Designing a nanobody against an Oligoflexus thioredoxin family protein

A proline lodged between two cysteines is the landmark of this site on the target, a thioredoxin family protein from Oligoflexus. It lies in a helix, while most of the surrounding site is made of loops. The binder is a nanobody. Every structure and every change in binding described here comes from computation rather than experiment.

The target sequence is: MNEIQGSEAFQSKIIATGGSFLLDFWGPSCAPCIDLNRALEALENDYHGKLTFVKINADEEIDIATQYGIRGLPTLILIHKGKIVDRWIGVMAMATLKAKLDKALGALM

The starting binder is: EVQLVESGGGLVQTGDSLRLSCAASGSISSIDDVAWFRQAPGKQRELVARVTHDGSAEYADFAKVRFTISRDTAKQTVYLQMSSLRPEDTAVYYCAVTTRPASYWGQGTQVTVSS

Computed backbone of the complex, before any changes:
Amino acid sequence: MNEIQGSEAFQSKIIATGGSFLLDFWGPSCAPCIDLNRALEALENDYHGKLTFVKINADEEIDIATQYGIRGLPTLILIHKGKIVDRWIGVMAMATLKAKLDKALGALM
Amino acid sequence: EVQLVESGGGLVQTGDSLRLSCAASGSISSIDDVAWFRQAPGKQRELVARVTHDGSAEYADFAKVRFTISRDTAKQTVYLQMSSLRPEDTAVYYCAVTTRPASYWGQGTQVTVSS
Repeated sequence: MNEIQGSEAFQSKIIATGGSFLLDFWGPSCAPCIDLNRALEALENDYHGKLTFVKINADEEIDIATQYGIRGLPTLILIHKGKIVDRWIGVMAMATLKAKLDKALGALM
Repeated sequence: EVQLVESGGGLVQTGDSLRLSCAASGSISSIDDVAWFRQAPGKQRELVARVTHDGSAEYADFAKVRFTISRDTAKQTVYLQMSSLRPEDTAVYYCAVTTRPASYWGQGTQVTVSS
């Protein structure tokens, strides 16, 4: 799972591309984030060509985290064509995560 | 969901003391840790102090002597006592709590230390 570092990379790789992205806001001191990141890495290949997973260290990328109103970790934000489609806070089971992603992607069609 | 409100920041002079407070509200059924973080302009957010579930405290090197974290569980309040403040302590200070599914923090309180 690729990590975005810096506002310029975020703008150019995520916002300006017009694609669909799952943004994973995490932090190294966040124990529940580690569990969610493991689940995302296991699911990533299932969404190849549909949804690109990226992680953003909220302790380092304060400006990005503030822009998206991040007040808790882990936070997942689904972006489509540069706009927020959905968001979820907290670790969840892999089956629940997959169901949420499939429902949200289905709504984009 | 947990909501946190920091207070007690302000403009002070080098050598002054400040006490920051953090009021927690919402669904706070179990809190594993409480912490203070700070973020100076152009810098990454960094840990200042943490109190774990067992009551032990951890401090960053810059805070070990000058700062004290405490919690009052009856009032659902976390404190940071800051002494001997220096201009490099200028930052937004964030209170954070960790629960099993998530960690949360507030909007922060600005501390500005003039020379």

Residues are numbered sequentially along each chain, without an antibody numbering scheme. In the starting model, the binder's third variable loop, CDR3, makes backbone hydrogen bonds from Pro101 to target Val91 and from Ser103 to target Leu73. From the framework, Trp105 lies against the target stretch from Ile70 to Leu73, Arg45 forms a salt bridge with target Asp59, and Gln39 and Gln44 rest on target Ile62 and Glu60. Each trial alters the best design so far, which we call the template.

Trial 1 evaluates serine in place of Tyr104, in CDR3. This binder is predicted to bind more weakly than the template. The tyrosine only grazes target Arg71, Gly72 and Ile89, yet with serine the model finds no reliable binding position. A large side chain may be supporting the loop in a way those light contacts do not reveal. Tyrosine stays.

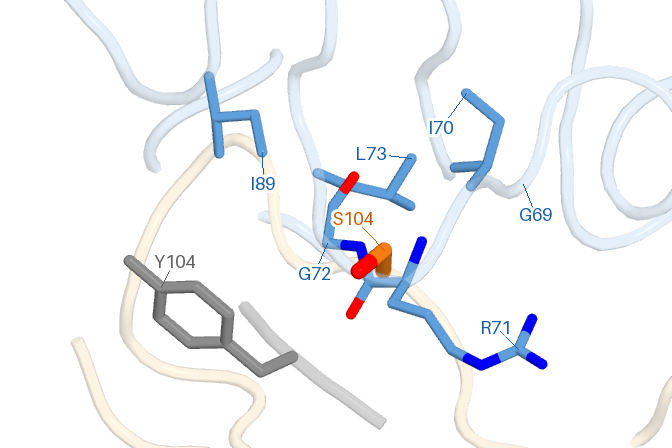
Serine (orange) in place of Tyr104 (gray), laid onto the template's pose near target Arg71, Gly72 and Ile89 (blue). Here and below, any dashes link polar atoms that lie close in one sampled model; the text goes by what most predictions agree on, which may be fewer bonds.

In trial 2, the verdict on leucine in place of Tyr104 is essentially unchanged predicted binding. Leucine brushes the same three target residues. The ring and hydroxyl therefore seem dispensable, provided some hydrophobic bulk remains. A tie leaves the template as it is.

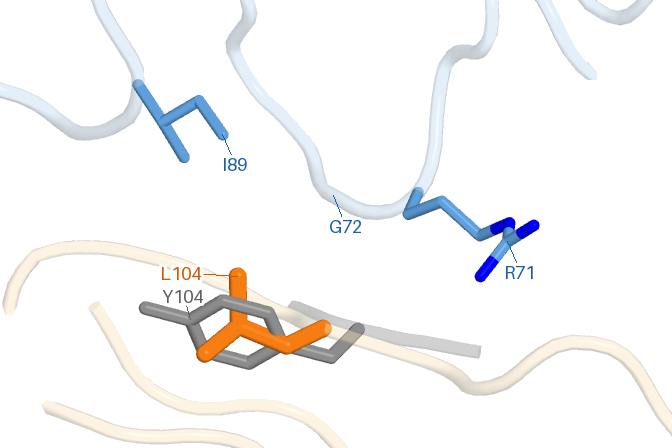
Leucine in place of Tyr104, with target Arg71, Gly72 and Ile89.

Carrying tyrosine in place of Pro101 in CDR3, the binder of trial 3 is expected to attach more firmly. The backbone hydrogen bond to target Val91 survives, and the tyrosine now also rests against that valine. The benefit need not come from the new contact, since removing proline also frees a tightly constrained backbone. This design becomes the template.

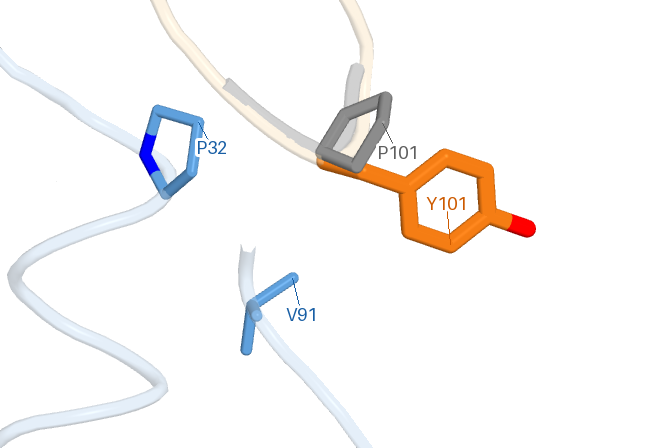
Tyrosine in place of Pro101, with target Pro32 and Val91.

Once serine is introduced in place of Tyr101 in trial 4, the modelled interaction stays about as strong. The packing against target Val91 disappears while the backbone bond holds. This suggests that the earlier gain owes more to losing proline than to acquiring a ring. Tyr101 is kept.

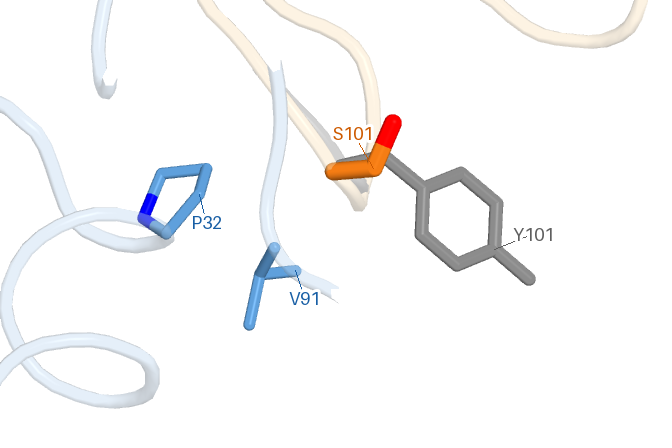
Serine in place of Tyr101, with target Pro32 and Val91.

Applied in trial 5, glutamate in place of Tyr101 is predicted to be roughly neutral for binding. Glutamate both hydrogen-bonds through its backbone and packs against target Val91, and elsewhere binder Gln107 comes to lie against target Arg71. A negative charge appears acceptable here, but the template does not change.

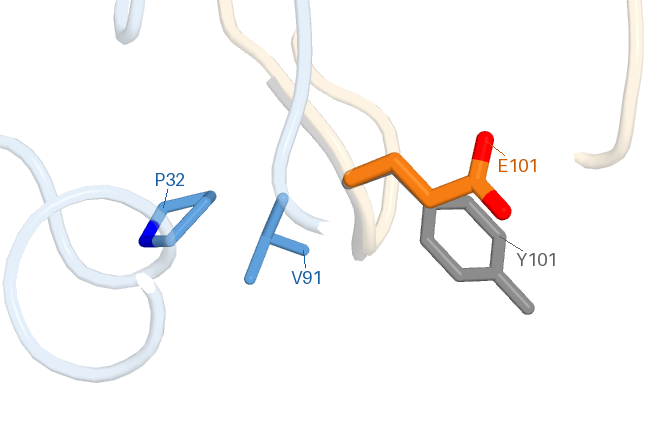
Glutamate in place of Tyr101, with target Pro32 and Val91.

Trial 6 evaluates tryptophan in place of Tyr101. This binder is computed to bind about as strongly as the template. Both interactions with target Val91 persist, and binder Gln107 again meets target Arg71. The larger ring is accommodated without evident reward, so tyrosine remains.

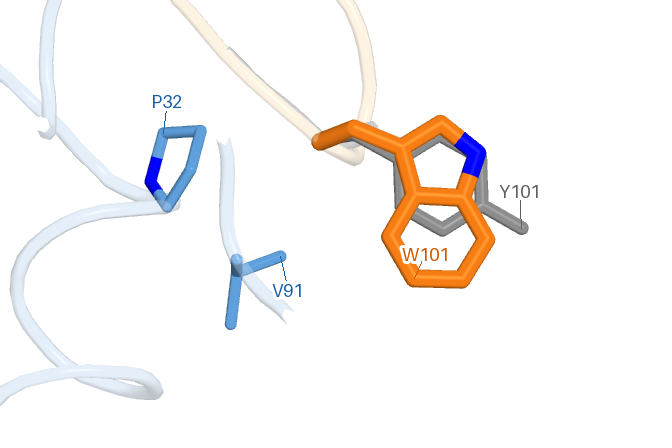
Tryptophan in place of Tyr101, with target Pro32 and Val91.

In trial 7, the verdict on phenylalanine in place of Thr99 together with asparagine in place of Ser103, both in CDR3, is greatly reduced predicted binding. In the template, Thr99 lightly touches target Pro32 and Ser103 makes the backbone bond to target Leu73. The variant has no dependable modelled complex. This trial alone cannot divide the blame, and neither replacement is kept.

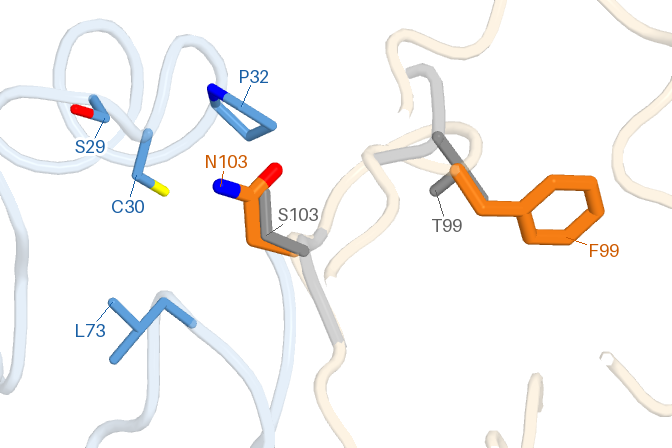
Phenylalanine in place of Thr99 and asparagine in place of Ser103, with target Ser29, Cys30, Pro32 and Leu73.

Carrying lysine in place of Arg100 in CDR3, the binder of trial 8 is expected to attach with much the same firmness. Either side chain only skims target Pro32 and Val91. Exchanging one long, positive residue for another at the fringe of the interface plausibly changes little, and arginine stays.

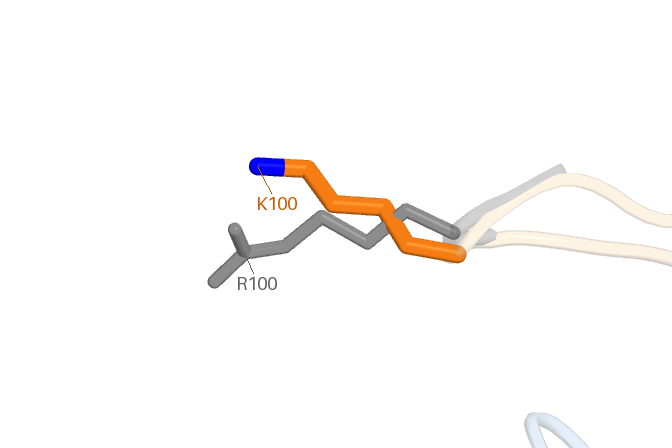
Lysine in place of Arg100, with no target residue close enough to be drawn.

Once leucine is introduced in place of Tyr101 in trial 9, the predicted interaction persists largely unaltered. Leucine keeps the backbone bond to target Val91 but does not pack against it, while binder Gln107 picks up target Arg71. As with serine, losing the packing has no clear cost. The template stands.

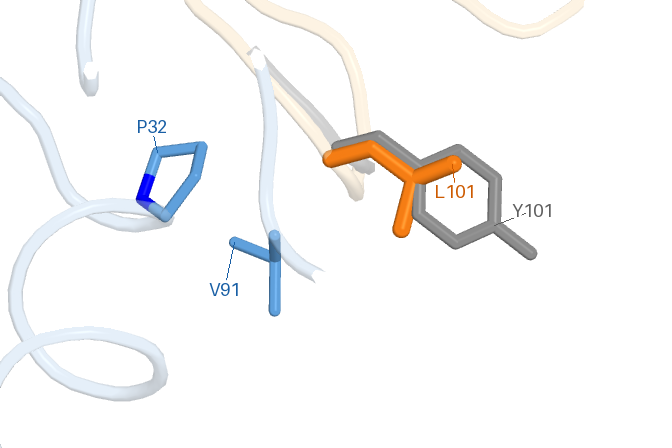
Leucine in place of Tyr101, with target Pro32 and Val91.

Applied in trial 10, arginine in place of Tyr101 is predicted to be about neutral for binding. Arginine preserves both interactions with target Val91 and adds a hydrogen bond to that residue's backbone, to no clear advantage. Small, large, acidic and basic residues all fare alike here, which points to the main chain as the working part. Tyr101 carries forward.

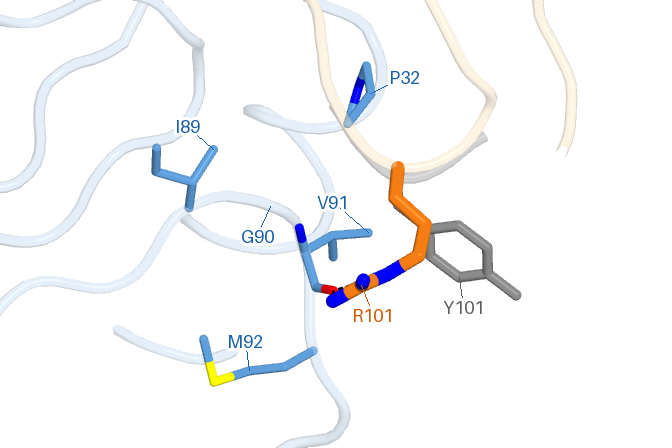
Arginine in place of Tyr101, with target Pro32, Ile89, Gly90, Val91 and Met92.

Trial 11 evaluates leucine in place of Ala102, in CDR3. This binder is predicted to bind far more strongly than the template. Alanine makes only glancing contact with target Pro32, Leu73, Pro74 and Gly90, whereas leucine settles against Gly72, Leu73 and Ile89. The likely reason is that its branched, nonpolar side chain fills a hydrophobic space that a methyl group leaves mostly empty. Elsewhere, binder Phe37 gains packing against target Ser29 and binder Arg45 against target Asp59, while Tyr101 loses its packing against target Val91. This design is the new template.

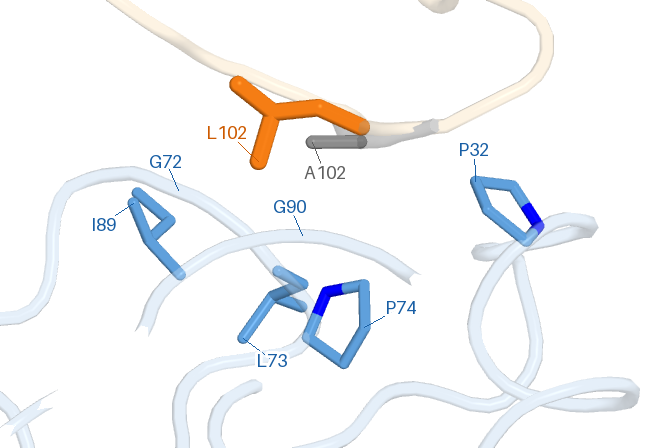
Leucine in place of Ala102, with target Pro32, Gly72, Leu73, Pro74, Ile89 and Gly90.

In trial 12, the verdict on tyrosine in place of Arg50 in CDR2, combined with phenylalanine in place of Leu102, is sharply reduced predicted binding. Arg50 is only just in contact with target Ser29, and Leu102 is fitted against target Gly72, Leu73 and Ile89. With both replaced, no convincing complex emerges. A rigid ring may not fit where leucine does, but the change at position 50 could also be responsible. Both are dropped.

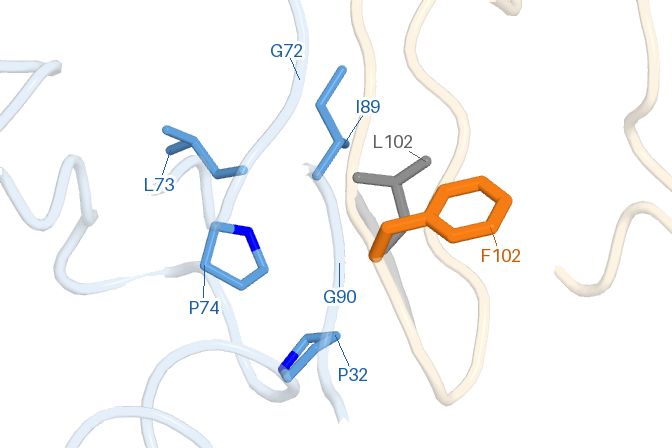
Phenylalanine in place of Leu102, with target Pro32, Gly72, Leu73, Pro74, Ile89 and Gly90.

Carrying asparagine in place of Tyr104, the binder of trial 13 is expected to attach far less firmly. In this template the tyrosine lies against target Arg71, and with asparagine the binder cannot be placed with confidence. Asparagine is close to leucine in size but polar, so the three replacements at this position together suggest a need for nonpolar surface. Tyrosine is retained.

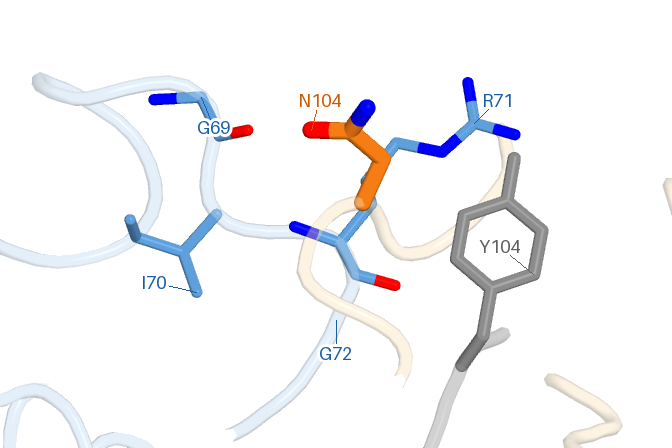
Asparagine in place of Tyr104, laid onto the template's pose near target Ile70, Arg71 and Gly72.

Once tyrosine in place of Thr99 and glutamine in place of Leu102 are introduced in trial 14, the modelled interaction weakens greatly. The threonine's light touch on target Pro32 and the leucine's packing give way to an uncertain complex. A polar amide might sit poorly beside target Leu73 and Ile89, and a ring might crowd position 99, but the two effects cannot be separated. The template is unchanged.

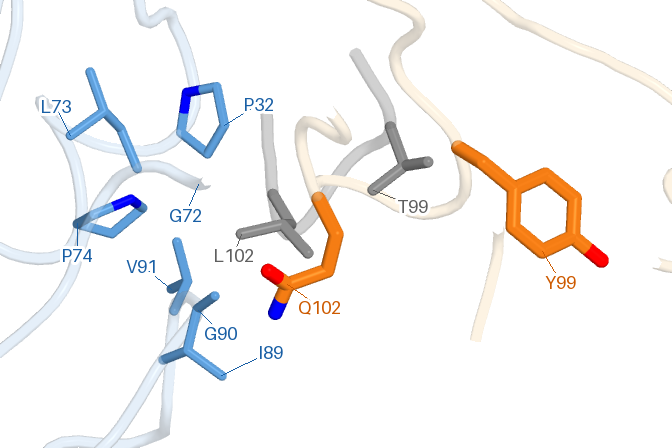
Tyrosine in place of Thr99 and glutamine in place of Leu102, laid onto the template's pose near target Pro32, Gly72, Leu73 and Ile89.

Applied together in trial 15, phenylalanine in place of Leu102 and aspartate in place of Ser103 are predicted to be highly detrimental to binding. Both original residues engage target Leu73, one by packing and one through its backbone, and the variant yields no trustworthy pose. Phenylalanine at 102 has now appeared in two poor designs, which is suspicious, though a charge beside the nonpolar Leu73 could also be costly. Neither is adopted.

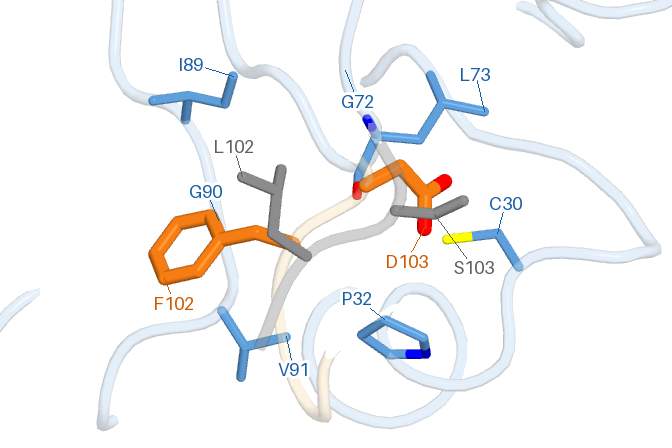
Phenylalanine in place of Leu102 and aspartate in place of Ser103, laid onto the template's pose near target Cys30, Gly72, Leu73 and Ile89.

Trial 16 evaluates lysine in place of His53, in CDR2. This binder is computed to bind about as strongly as the template. Neither residue makes lasting contact with the target, which probably explains the indifference. Histidine stays.

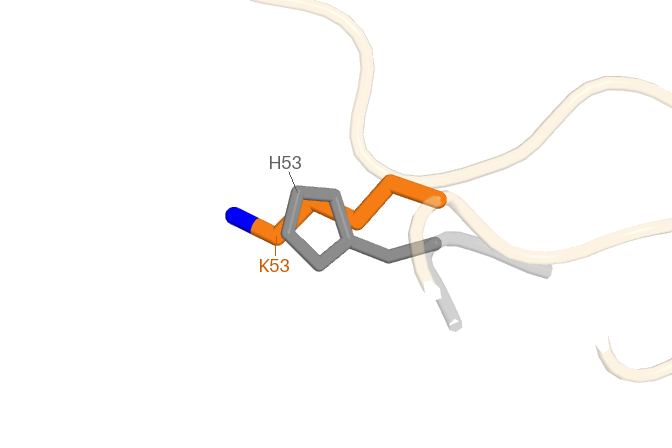
Lysine in place of His53, with no target residue close enough to be drawn.

In trial 17, the verdict on phenylalanine in place of Thr99, this time alone, is greatly reduced predicted binding. Threonine merely grazes target Pro32, so lost contact hardly explains why the model can no longer settle on a pose. A bulky ring may instead distort CDR3. The replacements at position 99 could thus account for trials 7 and 14, leaving the effects of asparagine at 103 and glutamine at 102 unknown. Thr99 remains.

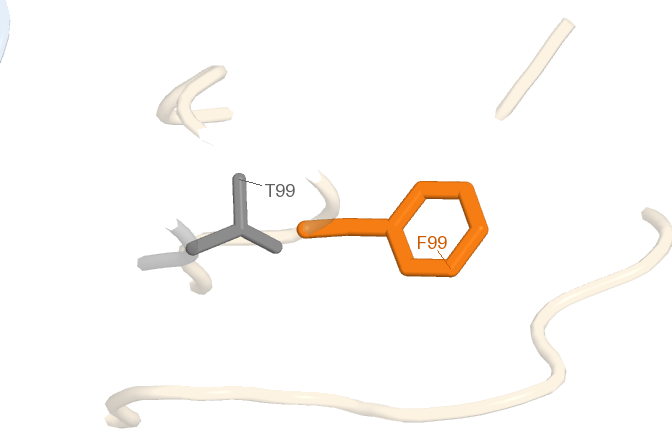
Phenylalanine in place of Thr99, with no target residue close enough to be drawn.

Carrying asparagine in place of Asp33 in CDR1 and histidine in place of Ser103, the binder of trial 18 is expected to attach more firmly. Binder position 33 has no steady contact with the target before or after. Histidine keeps the backbone bond to target Leu73 and adds packing against Cys30 and Leu73. Meanwhile binder Tyr101 regains its packing against target Val91, and binder Thr98 loses its packing against target Pro32. The histidine ring, covering surface that serine cannot reach, is the more visible explanation, but removing the charge at 33 may contribute. Both replacements enter the template.

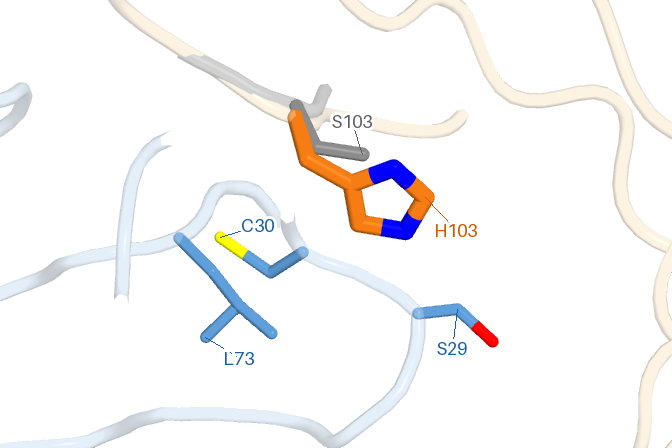
Histidine in place of Ser103, with target Ser29, Cys30 and Leu73.

That design, with Asn33, Tyr101, Leu102 and His103, is the best overall. Its interface is modelled with confidence, and it is predicted to bind far more strongly than the starting binder.

Its sequence is: EVQLVESGGGLVQTGDSLRLSCAASGSISSIDNVAWFRQAPGKQRELVARVTHDGSAEYADFAKVRFTISRDTAKQTVYLQMSSLRPEDTAVYYCAVTTRYLHYWGQGTQVTVSS

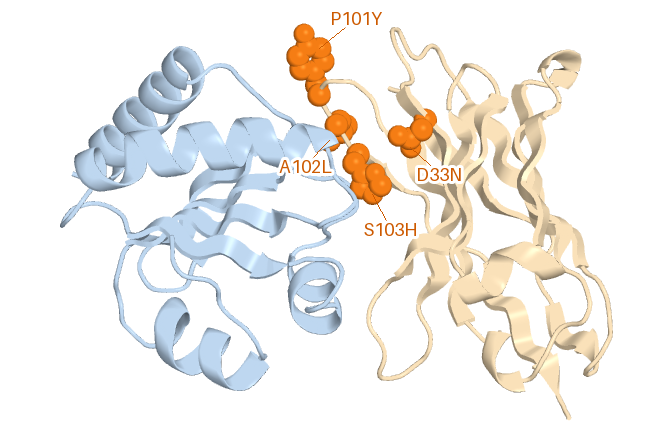
The whole final complex, with the target in pale blue, the binder in pale orange and the side chains that differ from the start as orange spheres.

The predictions favor a binder whose CDR3 makes backbone hydrogen bonds to target Val91 and Leu73, with well-fitted side chains around them. The clearest gain comes from leucine at binder position 102, which in the final model lies against target Gly72 and Leu73. Position 101 accepts every residue tried in preference to the original proline. Histidine at 103, against target Cys30 and Leu73, is favored in company with Asn33. Position 104, beside target Arg71, appears to need a sizeable hydrophobic residue such as tyrosine or leucine.

The framework supplies the rest of the modelled interface, though no trial tests it. Binder Trp105 covers target Ile70 to Leu73, Arg45 pairs with target Asp59, and Phe37, Gln39 and Gln44 rest on target Ser29, Ile62 and Glu60, respectively. The predictions argue against serine or asparagine at binder position 104 and against phenylalanine, and probably tyrosine, at 99. Phenylalanine or glutamine at 102, asparagine or aspartate at 103 and tyrosine at 50 deserve caution, although each appears only in unfavorable pairs and is never judged alone.